The binder covers a surface of bacterial ribosome-binding factor A made up of a helix near the C-terminus, the neighbouring strands and part of the N-terminal helix. The binder itself is a helical minibinder of 94 residues.

Target sequence: MTHHRRERVESLLQQEIATIISRKVADPRVEGANIVAVSISADFHLARVYYSCIYDHRDLDALQKGLDHAKAFIRNELKKVIKLRILPELAFFYDPSIKRGDDVLDLLRSLAPKDE

Starting binder: SRRRKLIEATIEVLEMFQENPEILNNLETVKFIFEFVKAAVKRFGKSMTKSERRRLKRLLKRAEKALKGSKSERKRTLMEIIKVLIPVLKRILQ

Computed backbone of the complex, before any changes:
Amino acid sequence: MTHHRRERVESLLQQEIATIISRKVADPRVEGANIVAVSISADFHLARVYYSCIYDHRDLDALQKGLDHAKAFIRNELKKVIKLRILPELAFFYDPSIKRGDDVLDLLRSLAPKDE
Amino acid sequence: SRRRKLIEATIEVLEMFQENPEILNNLETVKFIFEFVKAAVKRFGKSMTKSERRRLKRLLKRAEKALKGSKSERKRTLMEIIKVLIPVLKRILQ
């Protein structure tokens, strides 16, 4: 039961954080952020938010700083839509693996031409 | 070759999953990674030995069952597949 509830909250956080970033955060440094996954710690104090960037040549240090700067605002917006007694603190981590993995998965599933 | 480049890219992605295992705490990410390793085993299966194919297929069945299990069980079974699959792909690449 607890594992399924945590997973539902993780999915909801992923969706709501992405929406808040795209629609409500004005800082241009966060433009292009794509929320890949959210992992909540066992004690529910921390939500690790894994993100990628849709742009290939983006300054990733600036993106990280923009997300860190917007952290409190994002958390306050989450309080308006998510009914939790304790809303976890947010920490943002860059992870390109799912985006790169999706590109490669498409190739793995395609009809392969002969290796010539 | 295009096949060799695809094997190299597959290894790269598998190694990236190992670098940040915390993403495996998320069920949707686990489901994605499961589909990825399953696709890789299917695509390169003809280049694997019988023993390698049997081992990987057994691990895939365990991982599929673990999708309904605990977070730690899902993470462990997928990491085991990745650890087995990377050396197999590196041998095929040689």

In the starting model, binder helices 1 and 3 flank the target helix running from P96 to R109, while helix 2 reaches the strands and helix 5 lies near target E7. All structures and binding changes here come from a prediction model's assessment of each interface, and none is measured. Every swap is in the binder, and each mutant is built on the running best and compared with it.

## Mutant 1: E12->L

E12->L, within the binding region, is predicted to strongly disfavor binding. Binder E12 in helix 1 forms a salt bridge with target R100, which leucine cannot do. The model finds no reliable placement for the mutant, suggesting that this charge pair helps anchor the helix. The starting design remains the running best.

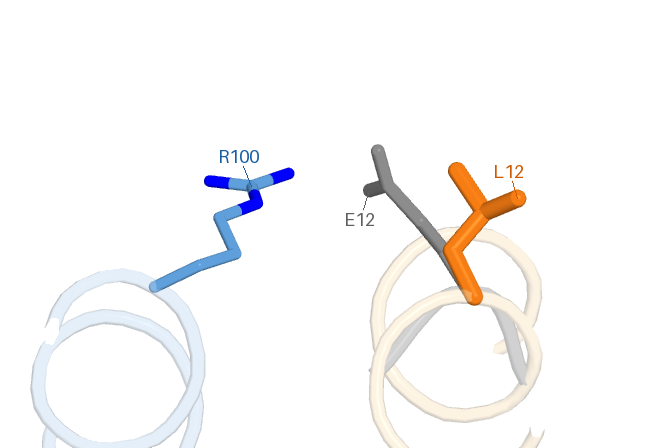
E12->L beside target R100, overlaid on the earlier pose, with the old side chain gray, the new one orange and target residues blue. In every panel, a dashed line is a polar contact in that particular model; the discussion ignores those that don't recur across predictions.

## Mutant 2: N26->D and F44->M

In the N26->D, F44->M variant, the predicted interaction is preserved. Binder loop residue N26 touches target A37 and hydrogen bonds to the V38 backbone, whereas aspartate only grazes Q14, V36 and A37. In helix 3, methionine keeps just a trace of F44's contact with target L108. These losses seem tolerable, but neither swap is kept.

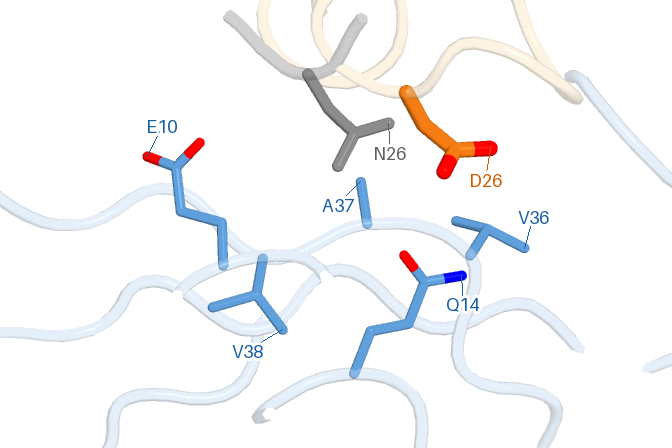
N26->D near target Q14, V36, A37 and V38.

## Mutant 3: F32->M and R74->F

The model says F32->M with R74->F greatly weakens the interface. Binder F32 in helix 3 lies against target I98, G101, D102 and L105, and R74 in helix 5 pairs with target E7. The mutant gives up both a flat ring and a charge, and its docking is uncertain. Either swap could be responsible, and both are dropped.

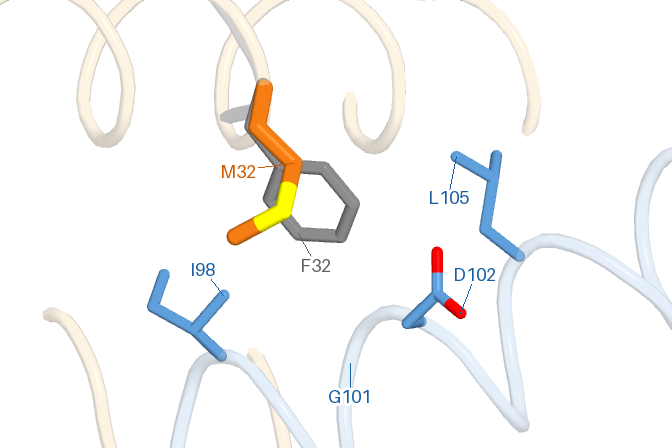
F32->M overlaid on the earlier pose, with target I98, G101, D102 and L105.

## Mutant 4: R3->L

Introduced into the binder, R3->L gives a predicted affinity that is conserved. Neither side chain at this position, early in helix 1, holds a lasting contact with the target. Binder R43 loses its hydrogen bonds to the backbone of target L107 and L108, at no evident cost. The running best is unchanged.

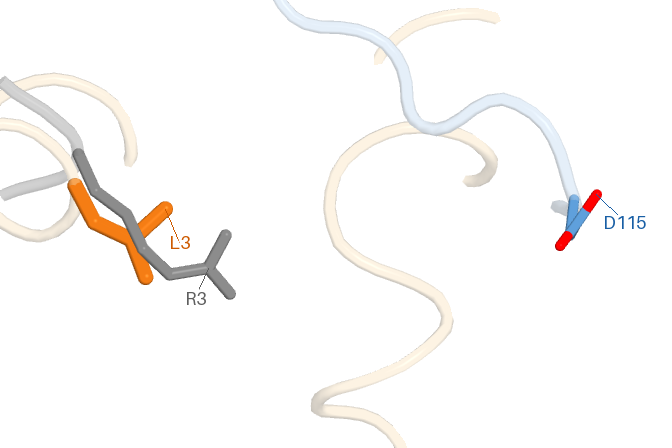
R3->L near target D115.

## Mutant 5: F17->L and I23->L

Next come F17->L and I23->L. Predicted affinity: much worse. Binder F17 in helix 1 rests on target S97, and I23 in helix 2 meets target Y50 and D95. The mutant cannot be placed with confidence. Both positions stay hydrophobic, so shape may be the problem, though the swaps cannot be separated. Neither is kept.

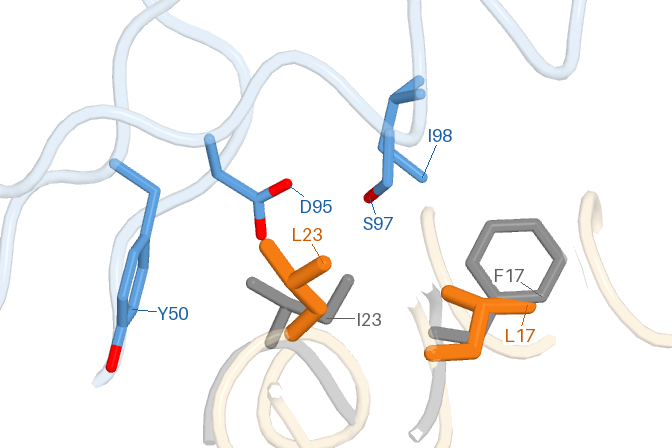
I23->L and F17->L overlaid on the earlier pose, with target Y50, D95, S97 and I98.

## Mutant 6: E35->K

E35->K, in helix 3, is predicted to favor binding. Glutamate forms a salt bridge with target R109, while lysine lies along L105 and R109 despite the like charge. Elsewhere, binder N26 gains a hydrogen bond to target Q14, T29 gains one to the V36 backbone, and K71 settles against E7. The added packing and these adjustments may outweigh the lost charge pair. This mutant becomes the running best.

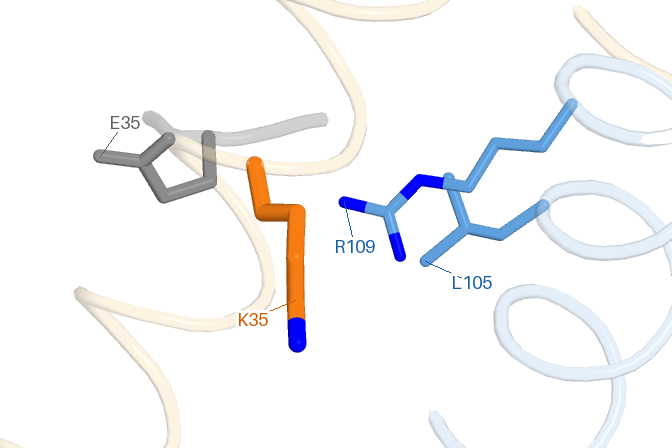
E35->K beside target L105 and R109.

## Mutant 7: F36->H

In the F36->H variant, the predicted interaction is greatly weakened. Binder F36 in helix 3 covers target G101, V104, L105 and L108, a nonpolar patch where glycine leaves room for a ring. Histidine is smaller and polar, and probably costly to bury there. No dependable complex emerges, and F36 stays.

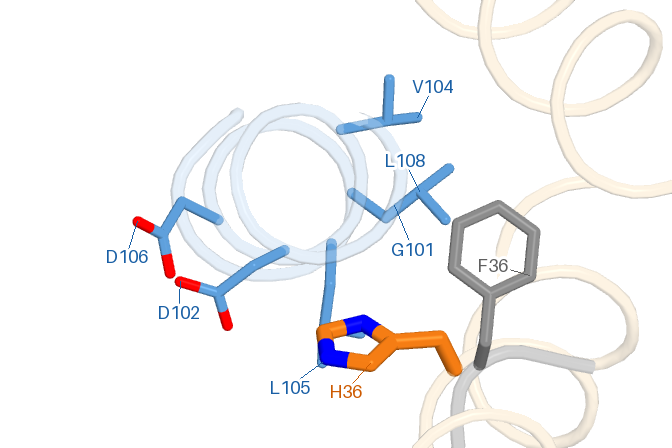
F36->H overlaid on the earlier pose, with target G101, V104, L105 and L108.

## Mutant 8: E12->R and F44->L

The model says E12->R with F44->L severely weakens the interface. Arginine replaces the salt-bridge partner of target R100 with a like charge, and leucine shrinks the side chain touching target L108. The binding mode is left unresolved. Mutant 1 makes position 12 the likelier cause, although F44->L may contribute. Both swaps are discarded.

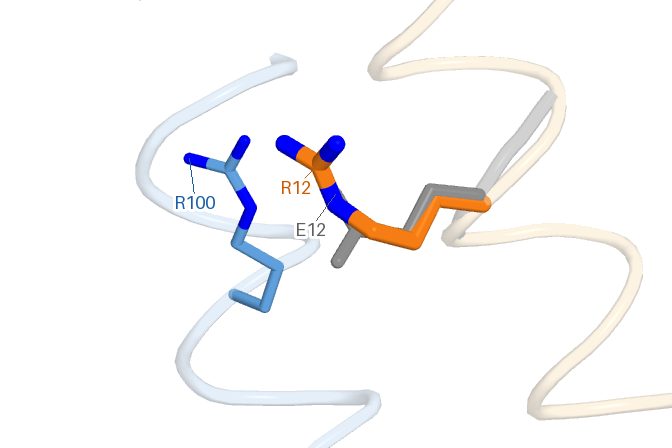
E12->R overlaid on the earlier pose, next to target R100.

## Mutant 9: K71->R

Introduced into binder helix 5, K71->R gives a predicted affinity that is improved. In the running best, K71 touches target E7 and forms a salt bridge with E10. Arginine bridges to both glutamates, while binder R74 gives up its pairing with E7. The broad guanidinium group plausibly spans this acidic patch better than lysine's single amine. R71 joins K35 in the running best.

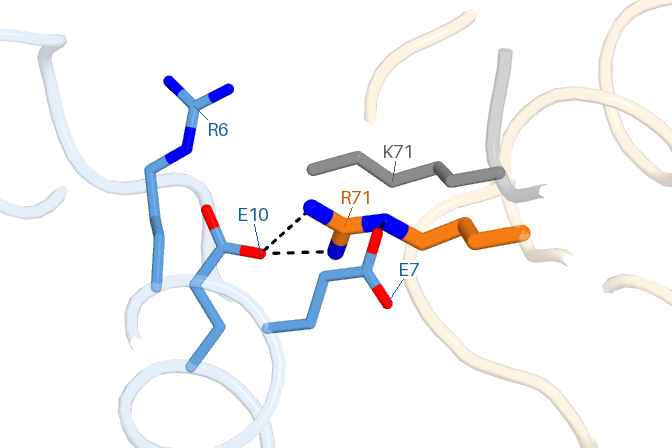
K71->R with target R6, E7 and E10.

## Mutant 10: L6->W and F17->E

This mutant carries L6->W and F17->E, both in helix 1. Predicted affinity: much worse. Binder L6 touches target L107 and L108, but tryptophan reaches only L107. Glutamate replaces F17's contact with target S97 with a hydrogen bond. Binder M16 also leaves target R100, and R43 loses its backbone hydrogen bonds. Extra bulk or the new charge may unseat the helix, and neither swap is kept.

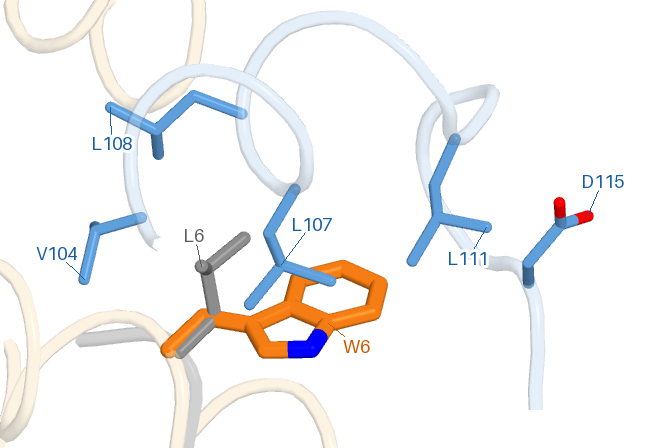
L6->W among target V104, L107, L108 and L111.

## Mutant 11: R3->E

R3->E, at the edge of the binding region, is predicted to have a neutral influence on binding. Binder R3 only brushes target D115 and E116, and glutamate makes no persistent contact. With leucine also tolerated, this position appears to contribute little. The running best keeps R3.

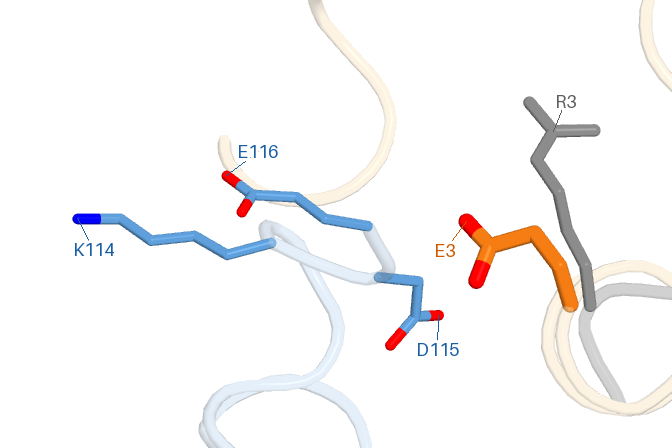
R3->E near target K114, D115 and E116.

## Mutant 12: F17->S and I23->T

In the F17->S, I23->T variant, the predicted interaction is preserved. Serine gives up F17's contact with target S97. Binder I23 touches target V36 in the running best, whereas threonine meets Y50 and D95. Binder N20 loses its hold on those same residues, and E22 its hydrogen bond to Y50. Threonine may compensate, and a ring at 17 appears dispensable in this pairing. The swaps are not carried forward.

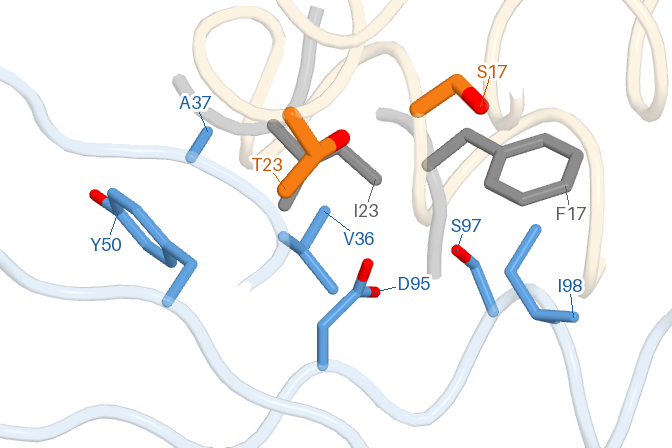
I23->T and F17->S with target V36, Y50, D95 and S97.

## Mutant 13: R71->E

The model says R71->E greatly weakens the interface. The salt bridges to target E7 and E10 vanish, and glutamate finds no stable partner. Binder N20 and E22 also lose links to target Y50, but similar losses are tolerated in mutant 12, so presenting an acid to an acidic patch is the likelier cause. R71 stays.

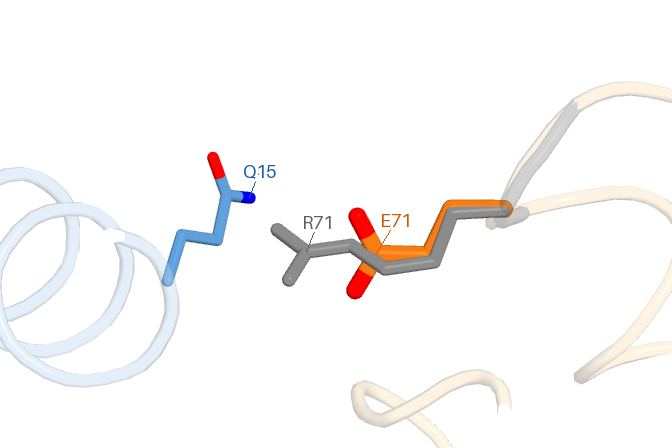
R71->E with target Q15, the old binder overlaid on the new pose.

## Mutant 14: E22->D and T29->N

Introduced together, E22->D and T29->N give a predicted affinity that is greatly improved. In helix 2, aspartate keeps glutamate's packing and hydrogen bonds with target S39 and Y50, using a shorter, less flexible side chain. In helix 3, asparagine keeps threonine's contact with target I98 and hydrogen bonds to the V36 backbone, a link only intermittently seen with T29. Binder I33 now reaches I98 too, while N26 leaves A37. A closer fit against the strands may explain the gain, though neither swap can be credited alone. Both enter the running best.

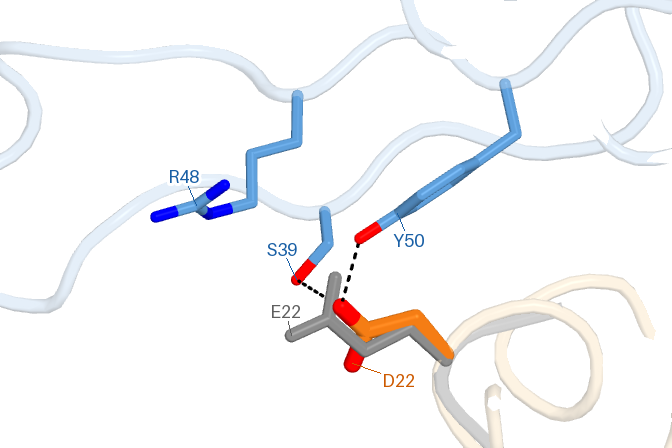
E22->D with target S39, R48 and Y50.

## Mutant 15: I23->M

The swap here is I23->M. Predicted affinity: much worse. Isoleucine sits against target V36, but methionine meets I98 and the binder shifts. Binder V13, F17 and N20 lose contact with target R100, S97 and Y50, respectively. Position 23 may need a compact, beta-branched side chain, which would also fit the threonine and leucine mutants. I23 is retained.

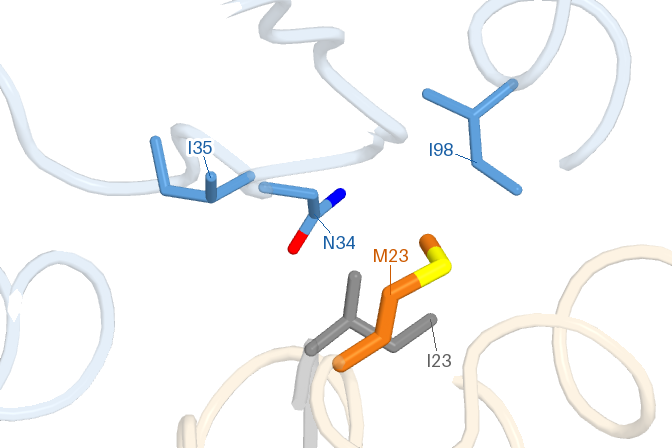
I23->M with target N34, I35 and I98, the old binder overlaid on the new pose.

## Mutant 16: N20->Y and R71->A

N20->Y with R71->A is predicted to strongly disfavor binding. Binder loop residue N20 touches target Y50 and hydrogen bonds to D95, a site that tyrosine may crowd. Alanine removes the charge that pairs with target E7 and E10. The model settles on no clear arrangement, and either swap could be the reason. Both are dropped.

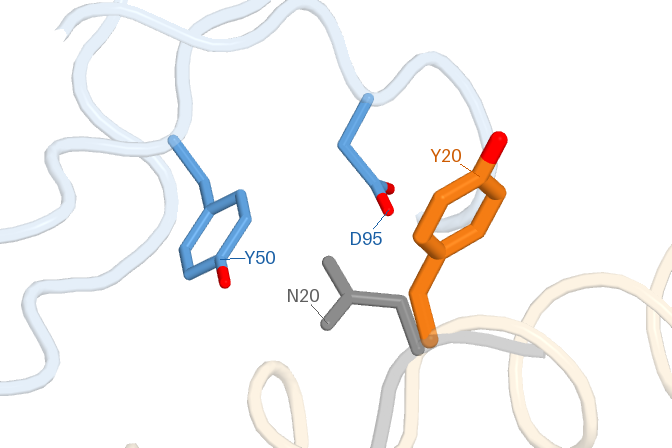
N20->Y overlaid on the earlier pose, with target Y50 and D95.

## Mutant 17: N29->W

In the N29->W variant, the predicted interaction is weakened. Tryptophan keeps the hydrogen bond to the target V36 backbone and the contact with I98, and adds packing against V36. However, binder I33 loses touch with I98, suggesting that the large ring holds helix 3 away from the target. N29 stays.

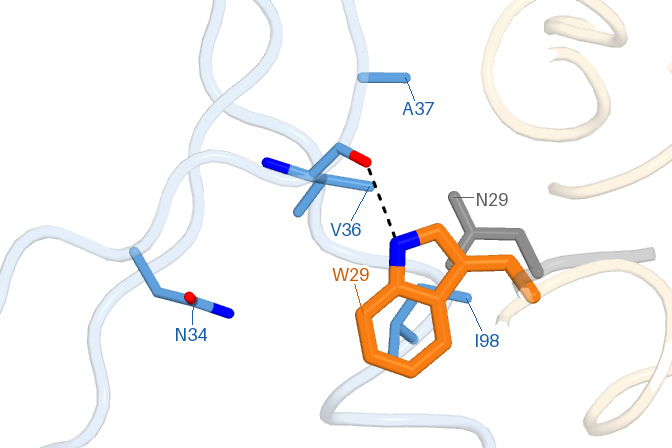
N29->W among target N34, V36, A37 and I98.

## Mutant 18: K35->R

The model says K35->R leaves the interface about as strong as before. Arginine remains near the like charge of target R109 but lacks lysine's packing against L105 and R109. That packing alone is therefore unlikely to explain the gain in mutant 6, and the contacts leave the cause open. K35 is kept.

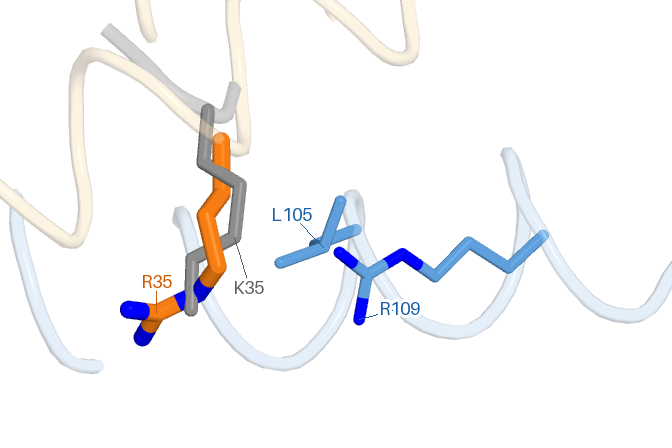
K35->R beside target L105 and R109.

## The resulting design

The overall best is mutant 14, which carries E22->D, T29->N, E35->K and K71->R. Its modelled interface is confident, and its predicted binding is far better than that of the starting design.

Final binder: SRRRKLIEATIEVLEMFQENPDILNNLENVKFIFKFVKAAVKRFGKSMTKSERRRLKRLLKRAEKALKGSRSERKRTLMEIIKVLIPVLKRILQ

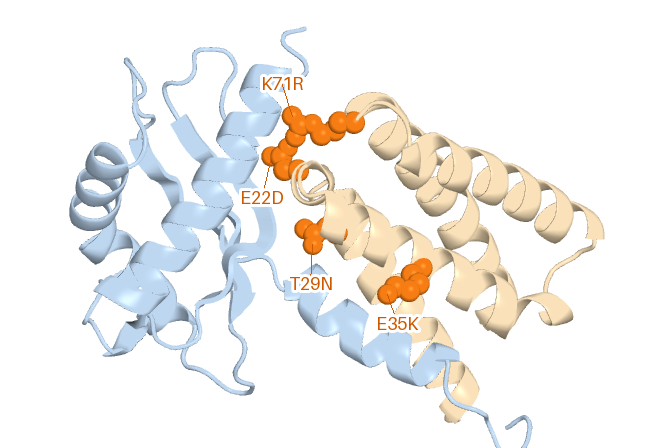
The whole final complex, with the target pale blue, the binder pale orange and the side chains that differ from the start as orange spheres.

## What the target wants

The predictions favor a hydrophobic core against the target helix from G101 to L108. Binder F36 is central to it, with L6 and F32 alongside, although those two are only changed in double mutants. Around this core, they favor an acid at binder position 12 facing target R100 and an arginine at 71 facing target E7 and E10. At 35, lysine or arginine is preferred to glutamate, despite the nearby target R109.

Toward the strands, the predictions favor compact side chains: aspartate at 22 for target S39 and Y50, paired with asparagine at 29 for the V36 backbone, and a beta-branched residue at 23. Position 3 tolerates varied chemistry.

They argue against removing the acid at 12, placing an acid at 71, burying a polar ring at 36, or using methionine at 23 or tryptophan at 29.